# Nanobody substitutions against a Bradyrhizobium DUF1579 domain-containing protein

Target sequence: MSLKLSVTQTSLAAACFALVALGAFPAEATLDALAGSWSGTGSMKPKDGQNERVRCKVAYNVTKPGRSLTLDLKCASEAYKMILSANIEQNGTDFSGNWFESEYRQGGKIYGSSVEDGLIEARIEGNTVAALVTIRTKGTHQSFVMDAPGAWVSQVAIELNKDSK

Starting nanobody, numbered sequentially like the target: QVQLVESGGGLVQAGGSLRLSCAASGFTLSRSSMYWYRQAPGKEREWVAAIFIRLGFTEYADSVKGRFTISRDNAKNTVYLQMNSLKPEDTAVYYCYVRGRSDYWGQGTQVTVSA

Backbone model:
């Protein structure tokens, strides 16, 4: 969001806020923009098998604005189900956290960054493999892609829309 | 117009080395994750190596760990795959693939490893 500098010279002194107010958010704390519930469909690619269609719901809950949020993800296909939760702490454009997936009892660390507006990249560490996650958001649409070489699911790609309330 | 152009493939003896290049134009690689994939005749395309944007991590398929090294030259907007100790089973067309704001594939470069 562009800063508006329409205030007069006199307002400039009183608007030390102009450097911070009216749109001077830390742009780096953009994970809060994900807040809410999202639903969609996509595919998962097993290491040894055919791509399967998946249906997913994800909820992002901001617990401390600009600092902390939780994520709850549920995905299912004909053969597979995934229930994942994560706790994430933000520091500027960087974030880190922990994840746990209850169907396969896997967990680990998250490290990531808001690379630019609407683009998030993260590394997900598990026991034996790591995954690269790319999240693209534009308005009420979100694209989520995970590449996990060496995992039994090597790729997940999901298109999500923000749920109406 | 975004382009990815692979080069550096060729015929090499088993145990030899090759260095593949992926030159990008139309966007900046330093803001994007880049992957090398390969596809052998009659097989599905498989992931080989990745370099993660901003996080600086590299990851490799188990079949190439310790033999292949992915690297990036931001000044040349180019990513490399150094392939050492090549085996006949490394024979494939190698593709670079960029994931970022958009996804792009290169056209591929052939690597043939003779016994």
């Amino acid at each position: 969001m562009s800063l508006k500098l329409s205030v007069t010279q006199t307002s400039l002194a009183a608007a030390c806020f102009a450097l911070v107010a009216l749109g001077a958010f830390p742009a780096e704390a953009t994970l809060d923009a994900l807040a809410g519930s999202w639903s969609g469909t996509g595919s998962m690619k097993p290491k040894d098998g055919q791509n399967e269609r998946v249906r997913c719901k994800v909820a992002y809950n901001v617990t401390k604005p600009g600092r902390s949020l939780t994520l709850d993800l549920k995905c299912a296909s004909e053969a597979y189900k995934m229930i994942l939760s994560a706790n994430i702490e933000q520091n500027g454009t960087d974030f880190s956290g922990n994840w746990f997936e209850s169907e396969y009892r896997q967990g680990g660390k998250i490290y990531g960054s808001s690379v630019e507006d609407g683009l998030i990249e993260a590394r997900i560490e598990g026991n034996t493999v790591a995954a690269l996650v790319t999240i693209r958001t534009k308005g009420t649409h979100q694209s989520f892609v995970m590449d996990a070489p060496g995992a039994w699911v090597s790729q997940v790609a999901i298109e999500l829309n923000k749920d109406s309330k | 117009q975004v382009q990815l152009v692979e080069s550096g493939g060729g015929l090499v003896q088993a145990g030899g080395s090759l260095r593949l290049s992926c030159a990008a134009s139309g966007f900046t690689l330093s803001r994007s994750s880049m992957y090398w994939y390969r596809q052998a005749p009659g097989k599905e395309r498989e992931w080989v190596a990745a370099i993660f944007i901003r996080l600086g991590f590299t990851e490799y398929a188990d079949s190439v760990k310790g033999r292949f090294t992915i690297s990036r030259d931001n000044a040349k907007n180019t990513v490399y795959l150094q392939m050492n100790s090549l085996k006949p089973e490394d024979t494939a067309v190698y593709y670079c693939y960029v994931r970022g704001r958009s996804d792009y594939w290169g056209q591929g470069t052939q690597v043939t490893v003779s016994a």

All structures here are modeled, so every effect on binding is a prediction and not a measurement.

## 1. Arg99Leu/Arg101Leu

Relative to the starting design, our first baseline, Arg99Leu/Arg101Leu is predicted to disfavor complex formation. In the baseline's CDR3, Arg99 forms a salt bridge with target Asp147 and packs against Thr134 and Val145, while Arg101 pairs with target Glu116. The variant has no reliable pose. Losing both bridges may outweigh relieving the repulsion between Arg99 and target Arg136.

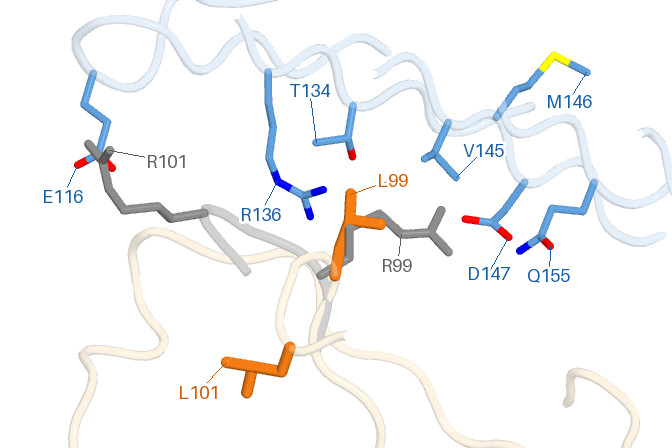
Arg99Leu/Arg101Leu laid onto the baseline pose near target Glu116, Arg136 and Asp147, with old side chains gray, new ones orange and target residues blue. Each close-up shows one of several predicted models, with close polar atoms joined by dashes; the discussion ignores those that don't recur across predictions.

## 2. Phe52Tyr

In the Phe52Tyr variant, predicted recognition of the target is poorer than in the baseline. Phe52 in CDR2 rests against target Leu132, whereas tyrosine cannot be placed with confidence. Its hydroxyl may be hard to accommodate in this nonpolar contact.

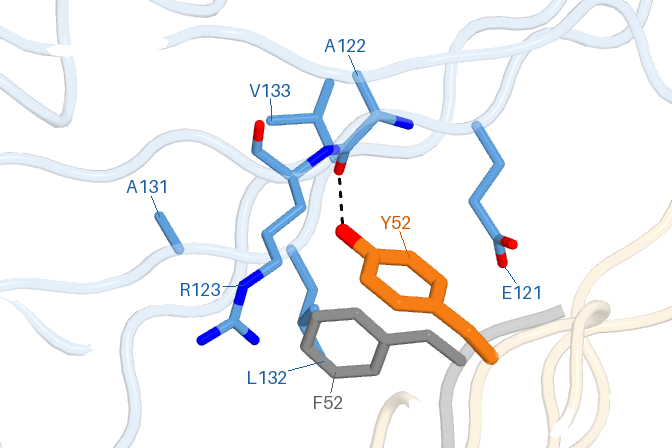
Phe52Tyr near target Glu121, Arg123 and Leu132.

## 3. Ile53Pro

The computed consequence of Ile53Pro is a loss in complex formation. Ile53 in CDR2 only grazes target Glu121 and the variant's pose is uncertain, so contacts explain little. Proline might distort the loop.

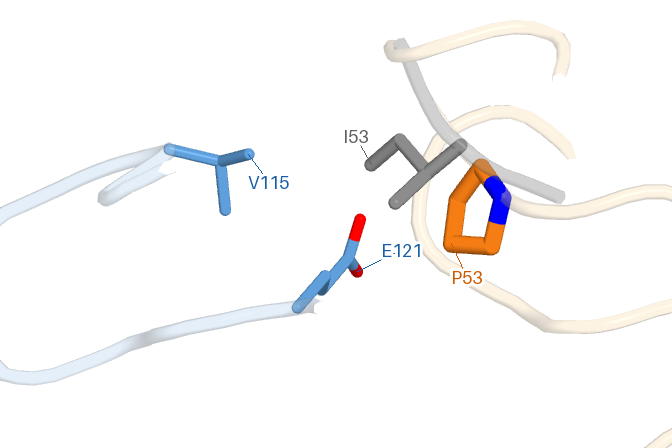
Ile53Pro near target Val115 and Glu121.

## 4. Ser33Val/Phe57Trp

Ser33Val/Phe57Trp weakens predicted affinity. Ser33 in CDR1 hydrogen-bonds to target Glu121, and Phe57 in CDR2 lies against target Arg123. Valine removes a hydroxyl and tryptophan adds bulk, but no dependable pose emerges, and either could be responsible.

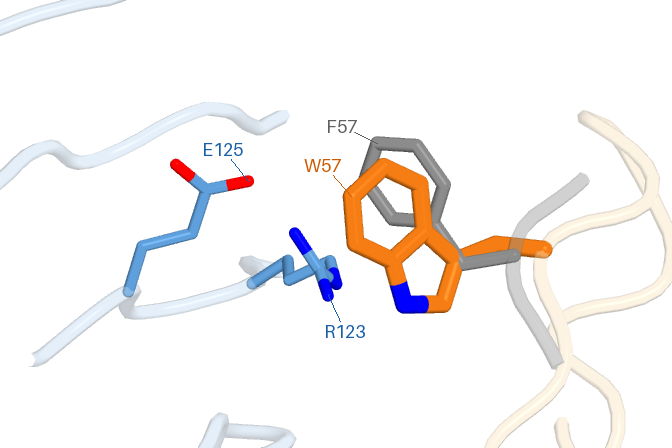
Phe57Trp laid onto the baseline pose beside target Arg123 and Glu125.

## 5. Phe57Trp

Relative to the baseline, Phe57Trp alone also seems to disfavor the modeled complex. The new ring's placement is unresolved, but it may fit against target Arg123 less well than phenylalanine does. This substitution could account for the previous loss, leaving valine's effect unknown.

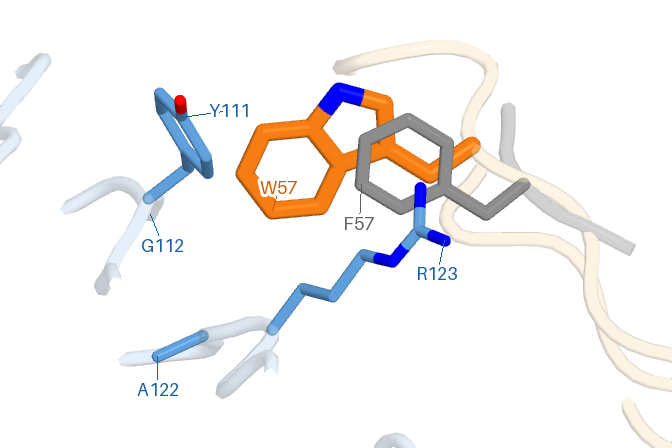
Phe57Trp near target Tyr111 and Arg123.

## 6. Tyr35Arg/Phe57Met/Arg101Leu

In the Tyr35Arg/Phe57Met/Arg101Leu variant, predicted recognition is about equal to the baseline's. Arginine replaces a CDR1 tyrosine that skims target Asp147, methionine replaces the ring on target Arg123, and leucine removes the charge paired with target Glu116. Gains and losses may cancel, though no trustworthy pose shows this. The starting design remains the baseline.

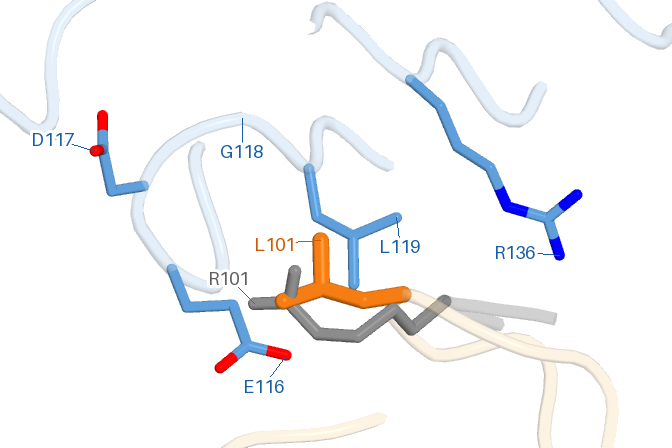
Arg101Leu near target Glu116, Asp117 and Leu119.

## 7. Ser32Pro/Arg101Gln

For Ser32Pro/Arg101Gln, the modeled result is a gain in complex formation. Ser32 in CDR1 has no steady contact, while proline lightly touches target Val115 and Glu121. Neighboring Ser33 gains a hydrogen bond from its backbone to that glutamate, so proline may help set the loop's shape.

Gln101 trades the salt bridge with target Glu116 for a hydrogen bond to the backbone of Asp117. Neither substitution can be credited alone, and both enter the baseline.

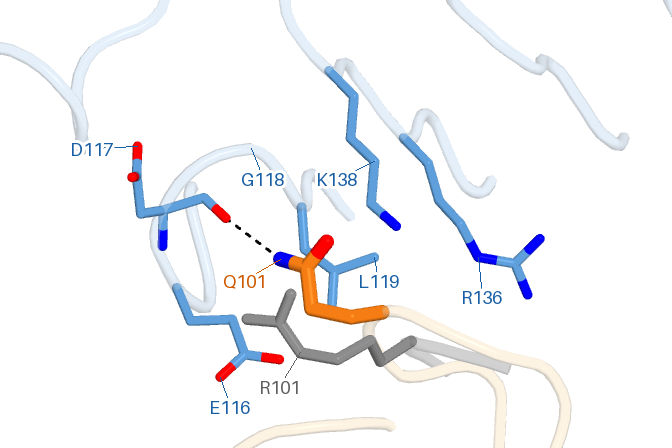
Arg101Gln near target Glu116 and Asp117.

## 8. Tyr35Arg/Leu55Trp/Gly100Arg

Tyr35Arg/Leu55Trp/Gly100Arg improves predicted affinity. Where tyrosine makes only glancing contacts, Arg35 packs on target Leu132 and forms a salt bridge with Asp147. In CDR2, Trp55 keeps leucine's packing on target Tyr111 and Gly112, reaches Asp94, and hydrogen-bonds to the Gly112 backbone. In CDR3, Arg100 retains glycine's backbone hydrogen bond to target Arg136 and adds a salt bridge with Glu116.

Elsewhere, binder Arg31 takes over from Arg54 in hydrogen-bonding to target Thr93, Pro32 settles onto target Val115, and binder Glu59 leaves target Leu132. Better charge pairing and a broader ring plausibly help, though their shares are unknown. All three substitutions carry forward.

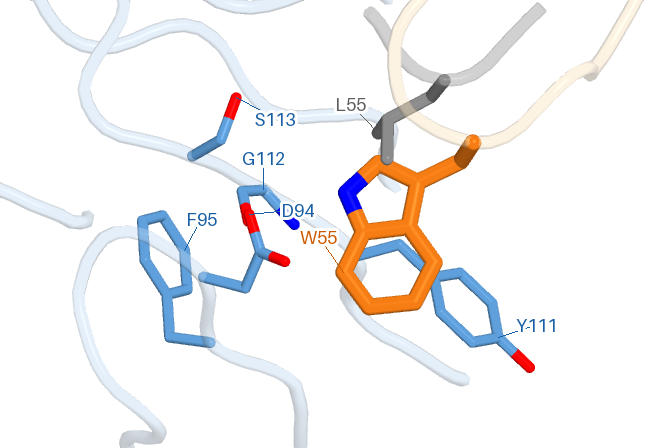
Leu55Trp near target Asp94, Tyr111 and Gly112.

## 9. Ser33Val/Phe52Ile/Arg99Tyr

Relative to the new baseline, Ser33Val/Phe52Ile/Arg99Tyr is predicted to disfavor complex formation strongly. It removes the hydroxyl bonded to target Glu121, the ring lying across target Glu121, Ala122 and Arg123, and the arginine engaging target Thr134, Val145 and Asp147. With no credible pose, the loss cannot be assigned to one substitution.

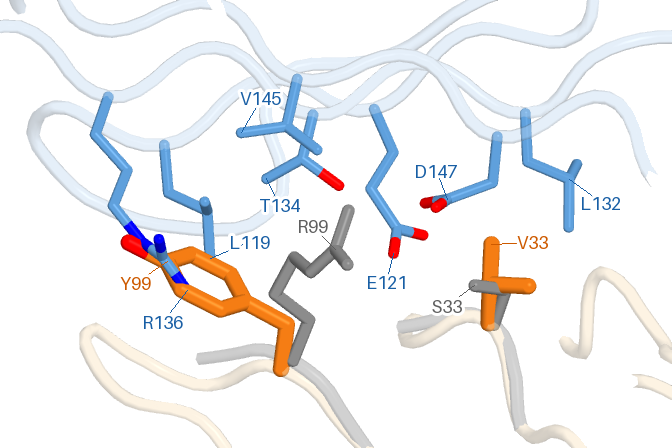
Arg99Tyr and Ser33Val laid onto the baseline pose near target Glu121, Thr134 and Asp147.

## 10. Ser33Arg

In the Ser33Arg variant, predicted recognition is far poorer than in the baseline. Ser33 bonds to target Glu121 through both backbone and side chain. Arginine could in principle pair with that glutamate, but finds no settled pose. It may be too long and polar for the site.

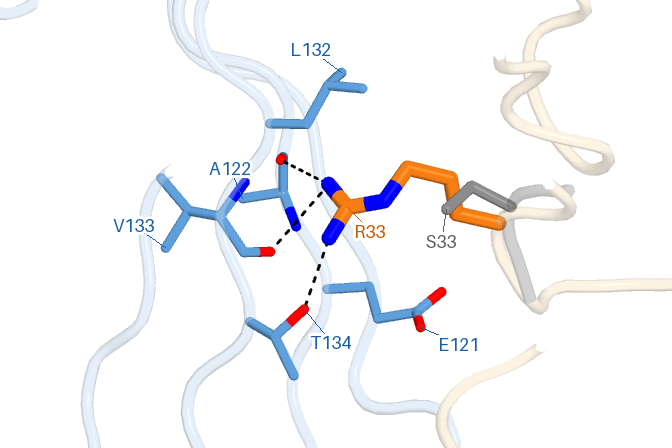
Ser33Arg near target Glu121, Leu132 and Thr134.

## 11. Trp55Met/Phe57Tyr/Gln101Lys

Trp55Met/Phe57Tyr/Gln101Lys brings a large predicted loss in complex formation. Methionine lacks the ring and NH that suit Trp55 to the surface around target Gly112. Tyrosine adds a hydroxyl where Phe57 meets target Tyr111 and Arg123, and lysine replaces the amide bonded to the target Asp117 backbone. The pose is doubtful and the causes cannot be separated.

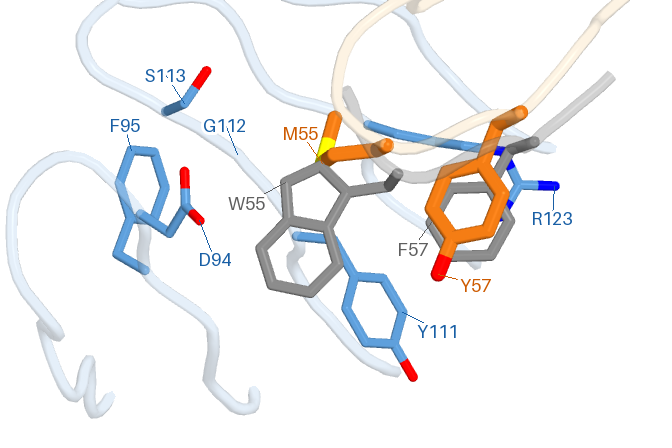
Trp55Met and Phe57Tyr near target Tyr111, Gly112 and Arg123.

## 12. Gln101Asn

Gln101Asn sharply weakens predicted affinity. Asparagine keeps the amide but is one methylene shorter, so it may fail to reach the backbone of target Asp117. Its position is not established, and one hydrogen bond hardly explains so large an effect.

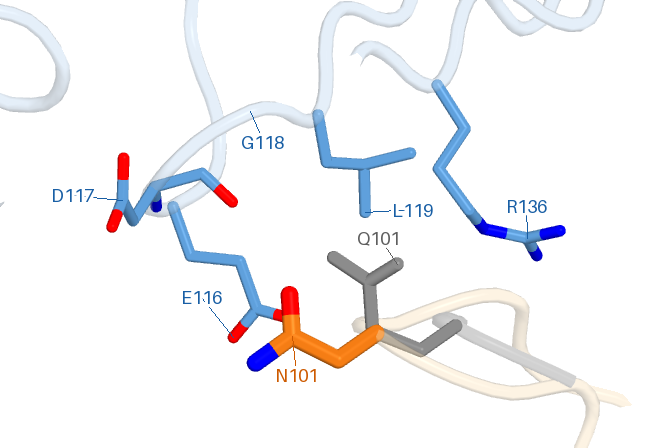
Gln101Asn near target Glu116 and Asp117.

## 13. Ser33Asp/Arg35Lys/Phe57Leu

Relative to the baseline, Ser33Asp/Arg35Lys/Phe57Leu seems to disfavor the modeled complex heavily, and no convincing pose results. Aspartate would put a negative charge beside target Glu121. Lysine has less reach toward target Asp147 than arginine, and leucine offers no flat ring to target Tyr111 and Arg123. Any of these could contribute.

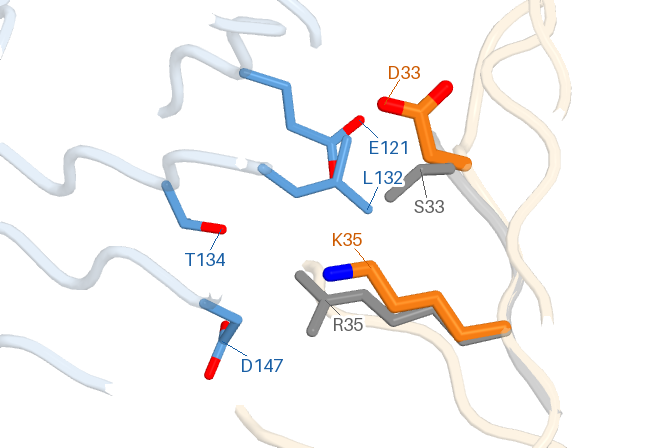
Ser33Asp and Arg35Lys laid onto the baseline pose near target Glu121, Leu132 and Asp147.

## 14. Arg54Tyr

In the Arg54Tyr variant, predicted recognition falls far below the baseline's. Arg54 in CDR2 forms a salt bridge with target Asp94, which neutral tyrosine cannot reproduce. The new pose is unreliable, but the lost charge pair is a likely cause.

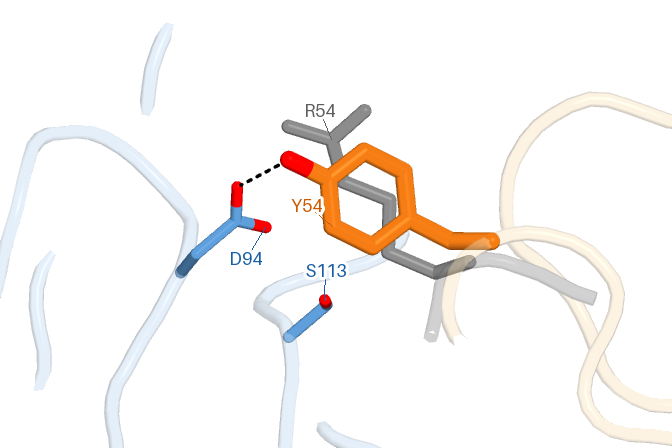
Arg54Tyr beside target Asp94 and Ser113.

## 15. Ser33Ile

The computed consequence of Ser33Ile is a large gain in complex formation. Isoleucine gives up serine's side-chain hydrogen bond to target Glu121, keeps the backbone one, and packs against Glu121 and Leu132. Binder Arg54 also gains packing on target Asp94 and Ser113, and Arg99 no longer sits close to the like-charged target Arg136.

Nonpolar filling appears to be worth more here than the hydroxyl. Valine appears only alongside other substitutions, so its losses do not contradict this. Ser33Ile is kept.

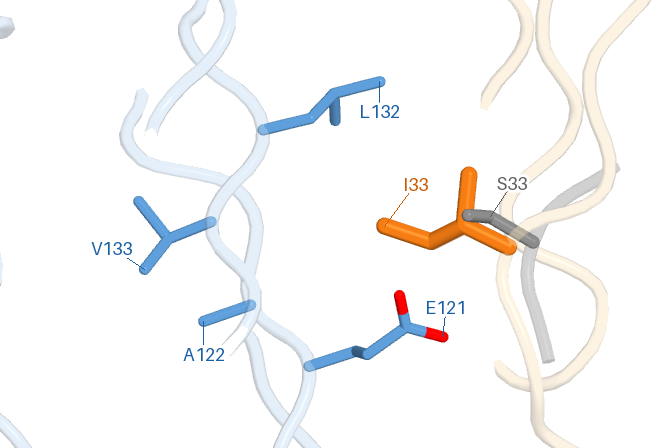
Ser33Ile near target Glu121 and Leu132.

## The resulting design

The best design carries Ser32Pro/Ser33Ile/Tyr35Arg/Leu55Trp/Gly100Arg/Arg101Gln. It is predicted to bind far better than the starting nanobody, and its interface is modeled with confidence.

Final sequence: QVQLVESGGGLVQAGGSLRLSCAASGFTLSRPIMRWYRQAPGKEREWVAAIFIRWGFTEYADSVKGRFTISRDNAKNTVYLQMNSLKPEDTAVYYCYVRRQSDYWGQGTQVTVSA

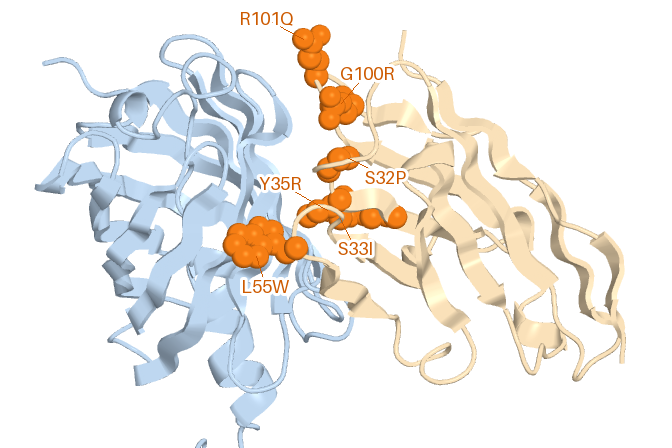
The whole final complex, with the target pale blue, the binder pale orange and side chains that differ from the start as orange spheres.

## What the predictions favor

The predictions favor a binder that covers the target's strands with nonpolar side chains and matches their charges. In CDR1, that means isoleucine at 33 against target Glu121 and Leu132, with Pro32 on target Val115. In CDR2, it means aromatic rings: Phe52 across target Gly112 and Glu121 to Arg123, Trp55 on target Tyr111 and Gly112, and Phe57 on target Tyr111 and Arg123.

Arginines meet the target's acids: binder Arg35 pairs with Glu121 and Asp147, Arg54 with Asp94, Arg99 with Asp147, and Arg100 with Glu116. Conversely, binder Glu59 and Asp103 pair with target Arg123 and Arg136. Glutamine is favored over asparagine at 101, although it has no clear contact in the final model.

The single substitutions to avoid, each disfavored on the baseline where it is tried, are Ser33Arg, Phe52Tyr, Ile53Pro, Arg54Tyr, Phe57Trp and Gln101Asn. Replacing Arg99 or Trp55, or putting aspartate at 33, also looks unfavorable, though that evidence comes only from combined substitutions.